The surface this nanobody covers on its target, an HTH gntR-type domain-containing protein, is mostly helical. It joins a stretch from the middle of the chain with another near the C-terminus, and mixes nonpolar side chains with charged and polar ones.

Target sequence: MIEQMRVDRSAPTLRELTLEKLRDAISQGFYRPGDRLIERTLCDQLGVSRTVVREVLRHLETEGLVETVAHSGPIVARLDPEQVQEIYEIRALLESEAARACAQLATPALMKQLREIRKEIEDAFDESDFRRVLAYTERFYEAMFAGGHKLMMHQVVKSLNGRINQLRSVTISSPGRGAESNREMNRLLSAIAKKDGDAAAAASLEHVRRAASIAMAALAEQESDQSA

Starting nanobody: EVQLVESGGGLVQPGGSLTLSCAASGFTFGPIFMAWYRQAPGKKRELVAGVLNHGWPNYMDSVKGRFTISRDNAKNSVYLQMNSLRAEDTAVYYCAALGKVPGAPYRTYWGQGTLVTVSS

Folding the sequences together gives this model.
């Protein structure tokens, strides 16, 4: 009886696979903010039952990637300027402190890991492979938070990853952003290598501030096109 | 009622300076993304600068280093300091607030605009 409680380590469930697929589609912009998420259409596109689609949409709503509008049903969550500003505030507070701690605790093994991840991100930008940019950026922050022993702070930031990646997909495609981001992240990496906690925190904060400014400008540009 | 009132526009020589002000009323100002847009004759309205609730600024490339956006949440005001003005900066400048409405992510509120003319 107790032996039967062991978790089977087989492949992810259909629900888990569907959740990952739809989350990625939203975060990468295939479904755009405000798009209606019609259950019948999703069933056809994803090849899953209506029950699976409903559960996935409810889960994405708890992640903030989906919202339900009265009489219109579920839509891809719209990018609320106040929420976007607060997301960047959370990032600024937590990521800069994790960068500080990471620099103070840096080891040669951590530095090797961070440099390898940075190389992958730079290569992905050079190839315009924004999926890889997003994926390796998440790995960079995972390594940085772990290196600073800030695992609970990382969990808080991860709870926002769907929306953070949605915003990153907007910002990383901005002209010139790849090179600018690489310079910002190289300053961060240099500060970590020198074990300079204050410089690492400042570099992280500057990077987040730049990303926030680009994201808000993109929202404002969409409004300019619609209003004018 | 949301109101945005711009002031500080005028005629200035190239290389000169102006400070635009925008007084806001009718909404909770502190959490709102505030921006300056401009519209030159025959052109579409374009974002010039924006400032997040924390004072984090953003600028279009052509004004970086010359313009400074700031906000004073105690006075419900946003400012645009314009230095080293060029003829290309001639436009009607609009203050904007990206507001939240029920059932939508945001709604922009616009002022009436203030004319800036850069001419010798």
């Amino acid at each position: 009886m107790i032996e039967q409680m062991r978790v089977d380590r087989s492949a992810p469930t259909l629900r888990e696979l569907t959740l990952e697929k739809l989350r990625d589609a939203i975060s990468q912009g295939f479904y755009r903010p405000g798009d209606r998420l019609i259950e019948r259409t999703l069933c056809d596109q994803l090849g899953v039952s209506r029950t699976v689609v409903r559960e996935v949409l409810r889960h994405l709503e708890t992640e903030g990637l989906v919202e339900t509008v009265a009489h219109s049903g579920p839509i891809v969550a719209r990018l609320d300027p106040e929420q976007v500003q607060e997301i960047y505030e959370i990032r600024a507070l937590l990521e800069s402190e994790a960068a500080r701690a990471c620099a103070q605790l840096a080891t040669p093994a951590l530095m090797k890991q961070l440099r390898e991840i940075r190389k992958e991100i730079e290569d992905a930008f050079d190839e315009s492979d924004f999926r890889r940019v997003l994926a390796y950026t998440e790995r960079f922050y995972e390594a940085m938070f772990a290196g600073g022993h800030k695992l609970m702070m990382h969990q808080v930031v991860k709870s926002l990853n769907g929306r953070i990646n949605q915003l990153r997909s907007v910002t990383i495609s901005s002209p010139g952003r790849g090179a600018e981001s690489n310079r910002e992240m190289n300053r961060l990496l240099s500060a970590i290598a020198k074990k300079d906690g204050d410089a690492a925190a400042a570099a992280s904060l500057e990077h987040v501030r730049r990303a926030a400014s680009i994201a808000m400008a993109a929202l404002a540009e969409q409004e300019s096109d619609q209003s004018a | 009622e949301v109101q945005l009132v711009e002031s500080g526009g005028g005629l200035v020589q190239p290389g000169g300076s102006l400070t635009l002000s925008c007084a806001a009323s009718g909404f909770t100002f502190g959490p709102i993304f505030m921006a300056w847009y401009r519209q030159a004759p025959g052109k579409k309205r374009e974002l010039v600068a924006g400032v997040l609730n924390h004072g984090w600024p953003n600028y279009m490339d052509s004004v970086k280093g010359r313009f400074t956006i700031s906000r004073d949440n105690a006075k419900n005001s946003v400012y645009l300091q314009m230095n080293s003005l060029r003829a290309e900066d001639t436009a009607v400048y609009y203050c904007a607030a990206l507001g939240k409405v029920p059932g939508a992510p945001y709604r922009t509120y616009w002022g009436q605009g203030t004319l800036v003319t850069v001419s010798s």

All structures and effects on binding described here are computed, not measured. Residues are numbered sequentially along each chain, not by an antibody scheme. Each variant is built on and compared with the reference, the best design up to that point.

## Variant 1: N53L

Binder N53, in CDR2, lies against target Q85 and shares a backbone hydrogen bond with it. Predicted affinity following N53L turns out higher, and this variant becomes the reference.

Leucine still touches Q85, without the hydrogen bond. The pose shifts, bringing binder I32 against target P81 and Q85 and binder F33 against target A217, while binder L47 and L52 give up contacts. The benefit may owe as much to this reseating as to leucine itself.

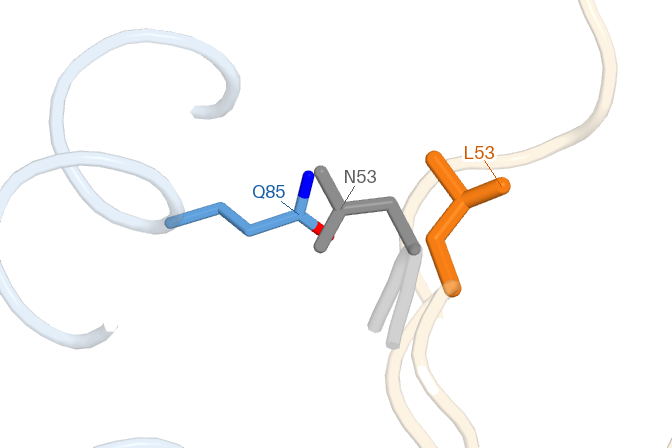
N53L beside target Q85, with the old side chain in gray, the new one in orange and the target in blue. Dashes in these pictures mark polar contacts in a single prediction; some don't hold up in repeat predictions, and the text doesn't count them.

## Variant 2: W56Q

Binder W56, also in CDR2, spans both stretches of the site, touching target Y88, E89, A92, R209 and A212. W56Q yields a binder expected to grip the target less firmly than the reference, so tryptophan stays.

The variant cannot be placed reliably on the target, leaving its contacts unknown. Plausibly, glutamine is too small and polar to replace the broad indole ring.

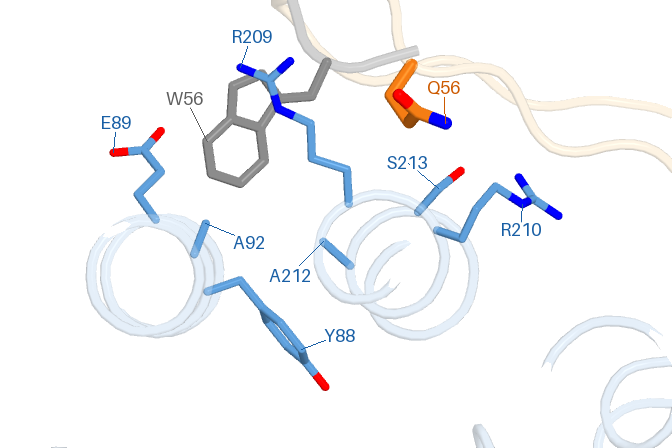
W56Q with target Y88, E89, A92, R209 and A212 among the surrounding residues.

## Variant 3: Y106R

In CDR3, binder Y106 rests on target P81. For predicted binding, Y106R marks a regression from the reference and is dropped.

No trustworthy pose emerges here either. A tyrosine ring offers proline a flat face, which a flexible, charged arginine may supply poorly.

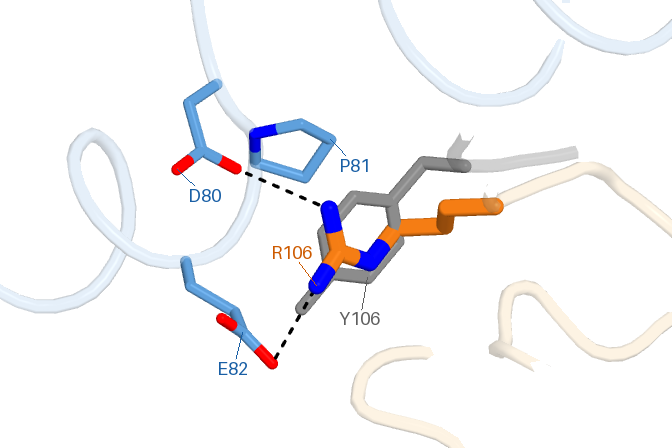
Y106R near target D80, P81 and E82.

## Variant 4: I32P+Y106L

Binder I32, in CDR1, touches target P81, E82 and Q85, while binder Y106 also meets P81. Against the target, the I32P+Y106L variant is predicted to perform worse than the reference, and neither change is kept.

Proline retains P81 and E82 but loses Q85, and leucine touches target P81 and E223. Binder L98 trades target M216 for L219. Either the reduced coverage at position 32 or the missing ring at 106 could be responsible.

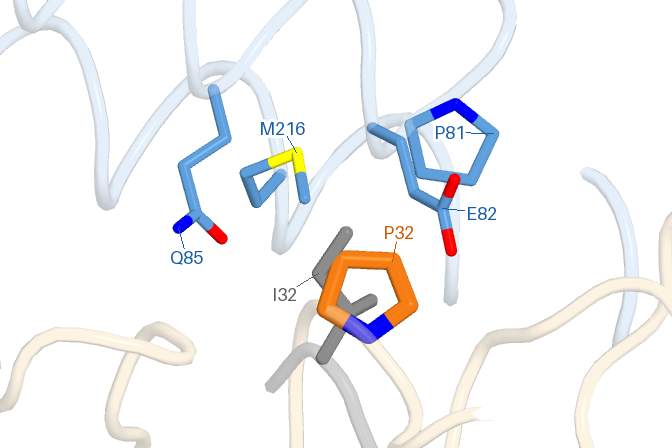
I32P with target P81, E82, Q85 and M216.

## Variant 5: W56D

Aspartate replaces the binder tryptophan that links target Y88, E89 and A92 to R209 and A212. As far as modelled binding goes, W56D is detrimental, and the reference stands.

D56 forms a salt bridge with target R209 and a backbone hydrogen bond with target S213, but leaves tryptophan's other partners behind. Binder H54 also loses target Q85 and E89. The charge pair apparently cannot repay so much lost packing.

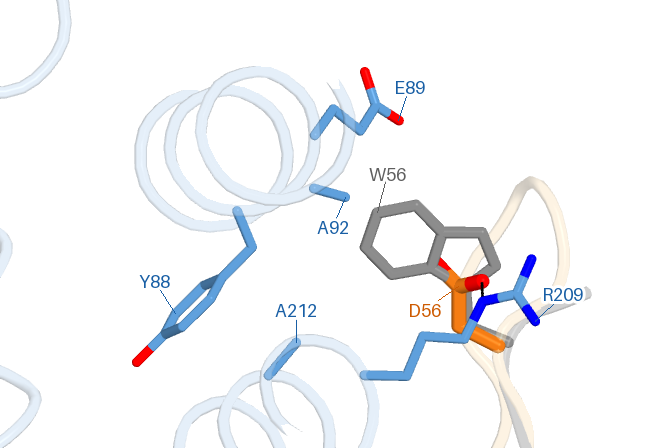
W56D amid target Y88, E89, A92, R209 and A212.

## Variant 6: L98F+A104R

Both changes fall in CDR3, where binder L98 contacts target P81, M216, A220 and E223, and binder A104 has no lasting partner. With the reference as the baseline, L98F+A104R raises predicted affinity, and both changes carry forward.

Phenylalanine keeps leucine's partners and adds target L219, while binder I32 gains target M216. R104 makes no persistent contact either. Better filling by the larger ring is the likelier explanation, although neither change is tested alone.

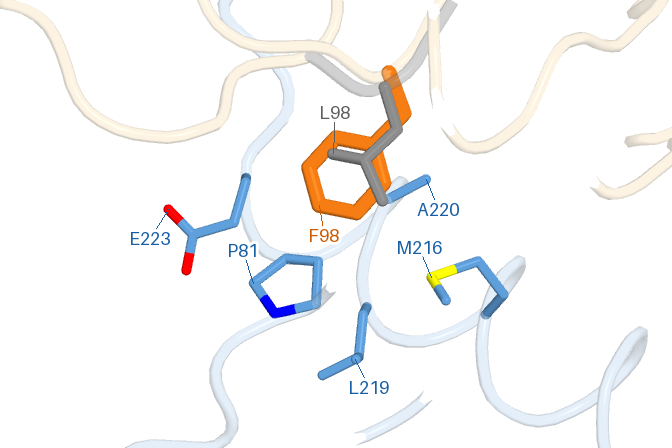
L98F with target P81, M216, L219, A220 and E223.

## Variant 7: H54I

Binder H54, in CDR2, sits against target Q85 and E89 and hydrogen-bonds to the latter. Computed affinity following H54I turns out much higher, making this the new reference.

Isoleucine touches the same residues without the hydrogen bond. Elsewhere, binder N58 gains target I214, and binder Y106 loses packing against target E82. A branched nonpolar side chain may suit the methylene groups of Q85 and E89, though the contacts do not explain so large a gain.

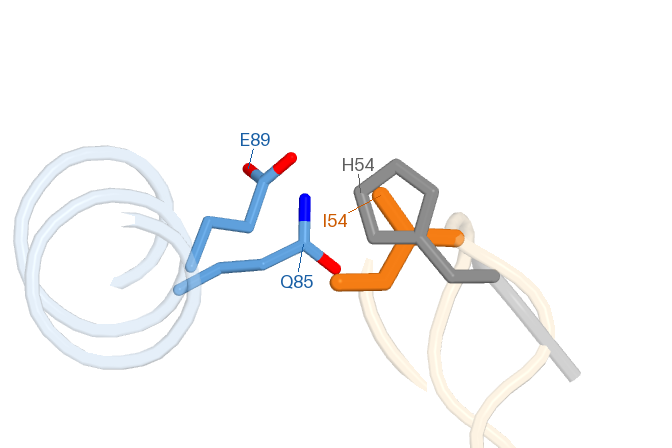
H54I next to target Q85 and E89.

## Variant 8: G50D

Binder G50, in CDR2, only grazes target S213. G50D yields a binder predicted to hold the target less firmly than the reference, so glycine remains.

Aspartate hydrogen-bonds to S213, but binder L52 loses that same serine and binder N58 loses target I214. The added side chain may crowd its neighbors, and stripping water from a carboxylate can cost more than a hydrogen bond returns.

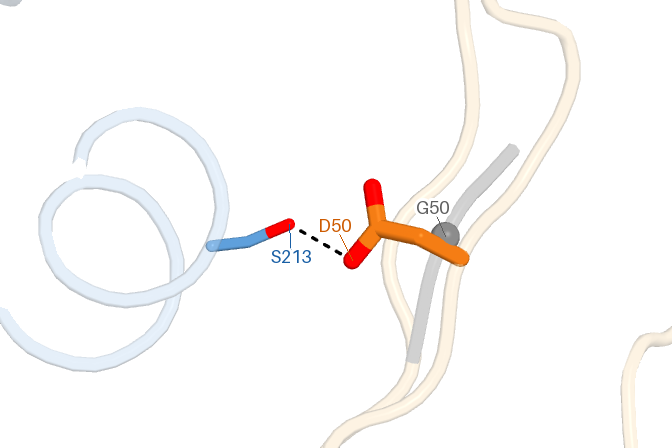
G50D beside target S213.

## Variant 9: F98K

Binder F98 nestles among target P81, M216, L219, A220 and E223. In modelled binding, F98K is a large regression from the reference and is set aside.

Lysine keeps P81 and M216 and hydrogen-bonds to the L219 backbone, but no longer covers A220 or E223. Binder Y37 loses target E221, and binder T108 loses its hydrogen bond to the A220 backbone. This largely nonpolar patch seems to prefer a broad ring to a slender, charged chain.

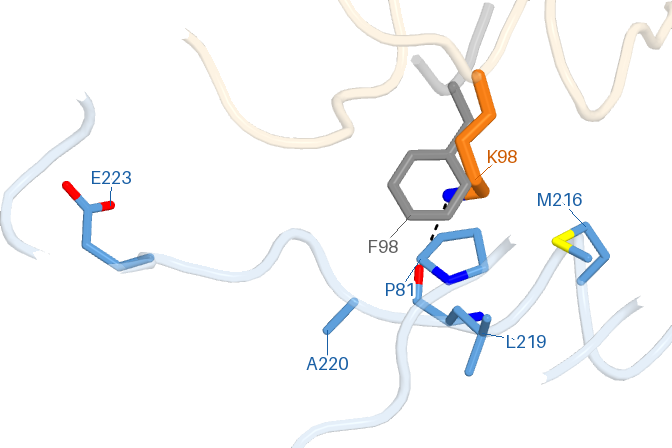
F98K among target P81, M216, L219, A220 and E223.

## Variant 10: I54S+R107A

Binder I54 leans on target Q85 and E89, while binder R107, in CDR3, just brushes target E223. The I54S+R107A variant is expected to bind worse than the reference, and both changes are discarded.

Serine makes no sustained contact, and binder W56 loses target Y88 and A92. Alanine, like arginine, hardly meets E223. The lost CDR2 packing points to I54S as the probable cause, but R107A cannot be excluded.

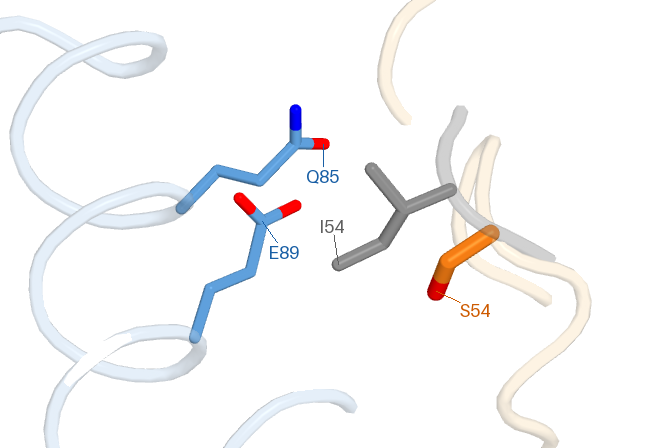
I54S with target Q85 and E89.

## Variant 11: W56F

A smaller aromatic takes the place of binder W56, which contacts target Y88, E89, A92, R209 and A212. As far as predicted binding goes, W56F is detrimental and is not adopted.

Phenylalanine reaches only R209. Binder L52 gains target Q85, while binder N58 loses target I214. Aromatic character alone appears insufficient: spanning this site probably takes the full indole.

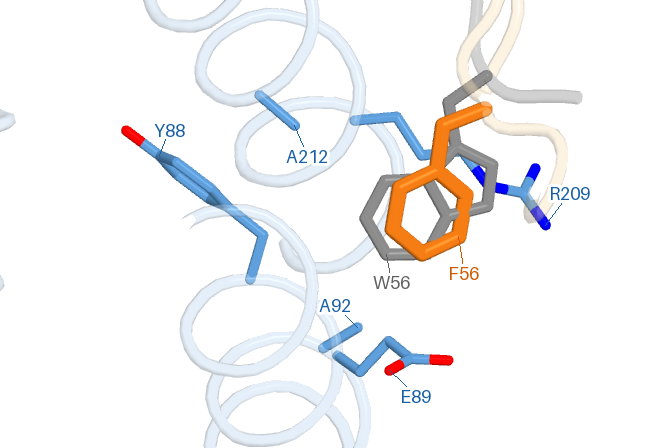
W56F alongside target Y88, E89, A92, R209 and A212.

## Variant 12: F33M

Binder F33, in CDR1, covers target M216 and A217. Relative to the reference, F33M lowers computed affinity, so phenylalanine is retained.

Methionine touches the same residues, and binder L53 gains a backbone hydrogen bond with target Q85. However, binder Y37, L52 and N58 lose packing against target E221, S213 and I214, respectively. The rigid ring may help seat the surrounding interface.

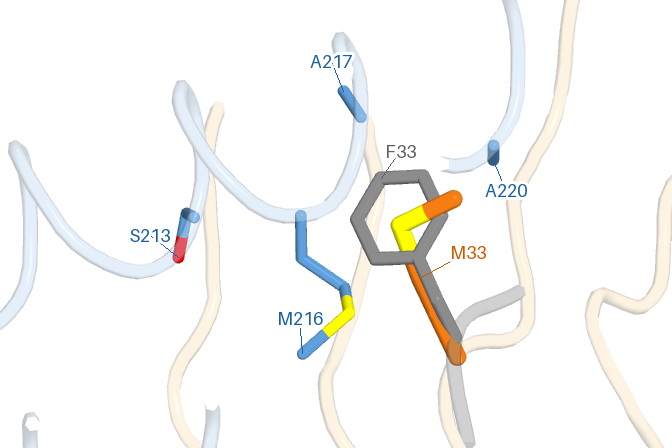
F33M with target S213, M216, A217 and A220.

## Variant 13: Y106K

In the current reference, binder Y106 lies on target P81 and hydrogen-bonds to target E82. Predicted affinity following Y106K turns out much lower, and tyrosine stays.

Lysine still touches P81 and forms salt bridges with target D80 and E82. Binder D61 also pairs with target R183, although binder N58 loses target I214. These mostly favorable-looking contacts do not explain the drop. Together with the arginine and leucine variants, the result suggests that the ring matters more than complementary charge.

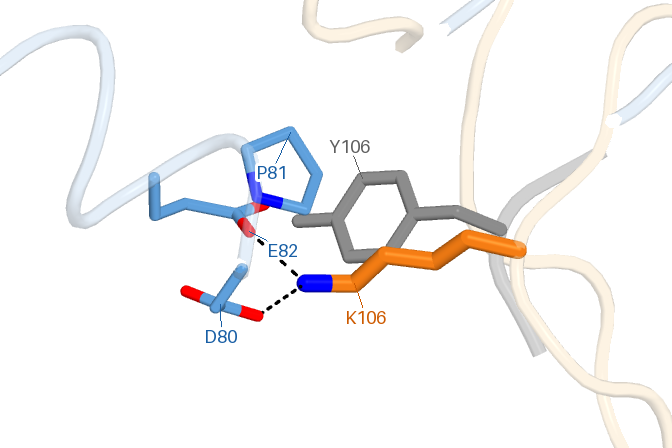
Y106K beside target D80, P81 and E82.

## Variant 14: F98N

A short amide replaces binder F98, whose ring meets target P81, M216, L219, A220 and E223. F98N yields a binder modelled to grip far less firmly than the reference, and it is not kept.

Asparagine only skims P81, A220 and E223, and misses M216 and L219. As with lysine, the likely cost is a nonpolar patch left poorly filled.

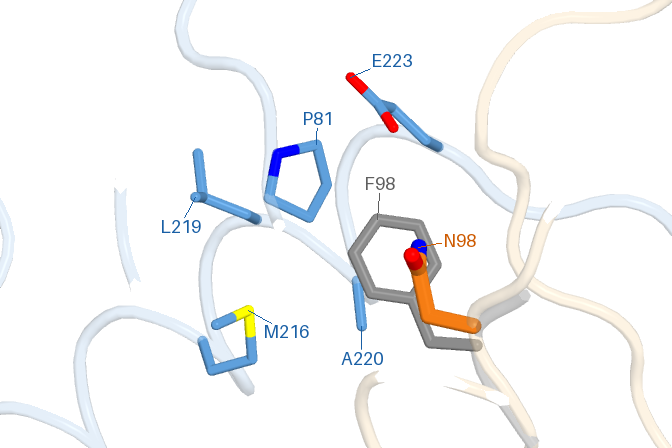
F98N amid target P81, M216, L219, A220 and E223.

## Variant 15: R107Y

Binder R107 has only glancing contact with target E223. For predicted binding, R107Y amounts to essentially no change, and the reference keeps arginine.

Tyrosine lies along target E223, S224 and D225 and hydrogen-bonds to the D225 backbone. These residues are near the end of the chain, where mobility may make added contacts worth little.

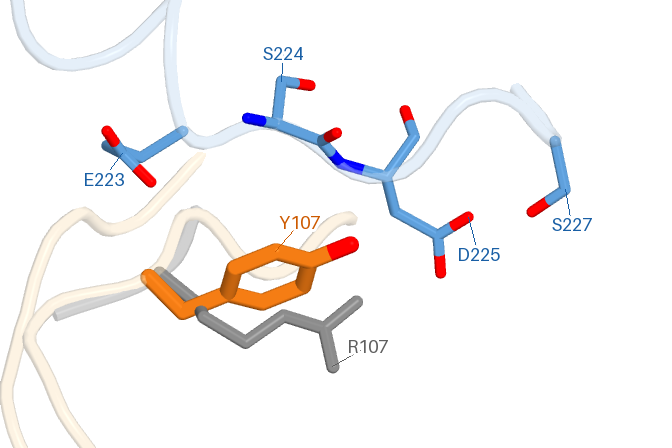
R107Y with target E223, S224, D225 and S227.

## Variant 16: W56I

A branched aliphatic side chain replaces binder W56, the partner of target Y88, E89, A92, R209 and A212. Against the target, the W56I variant is predicted to perform worse than the reference and is dropped.

Isoleucine keeps only R209 and adds a backbone hydrogen bond with target S213, while binder I54 loses target Q85 and E89. Hydrophobicity without tryptophan's reach seems inadequate, and positions 54 and 56 appear to support each other.

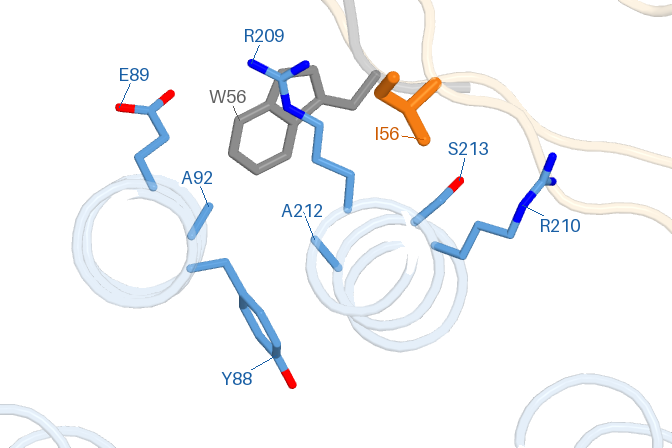
W56I near target residues including Y88, E89, A92, R209 and S213.

## The resulting design and the target's preferences

The best design overall is variant 7, carrying N53L+H54I+L98F+A104R. It is predicted to bind far better than the starting nanobody, and its interface is modelled with confidence.

Final sequence: EVQLVESGGGLVQPGGSLTLSCAASGFTFGPIFMAWYRQAPGKKRELVAGVLLIGWPNYMDSVKGRFTISRDNAKNSVYLQMNSLRAEDTAVYYCAAFGKVPGRPYRTYWGQGTLVTVSS

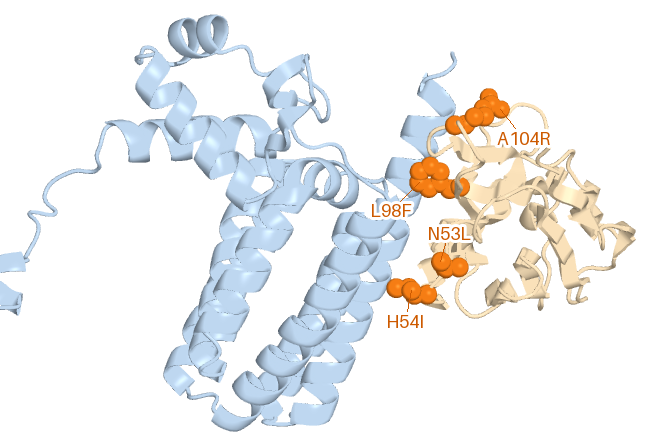
The whole final complex, with the target pale blue, the binder pale orange and the side chains that differ from the start as orange spheres.

The predictions favor a binder whose interface rests on aromatic side chains. Tryptophan at 56 bridges target Y88, E89 and A92 to R209 and A212, and no replacement tried matches it. Phenylalanine at 98 fills the patch around target P81, M216, L219 and A220. Phenylalanine at 33 covers target M216 and A217, and tyrosine at 106 meets target P81 and E82.

In CDR2, the predictions prefer nonpolar leucine at 53, against target Q85, and isoleucine at 54, against Q85 and E89, even though these partners are polar. They also favor glycine over aspartate at 50. Binder I32 looks worth keeping, though it is changed only in a pair, while positions 104 and 107 show little sign of carrying the interface.

The predictions argue most strongly against lysine or asparagine at 98 and lysine at 106. More generally, they discourage giving up close packing for a new salt bridge or hydrogen bond on this surface.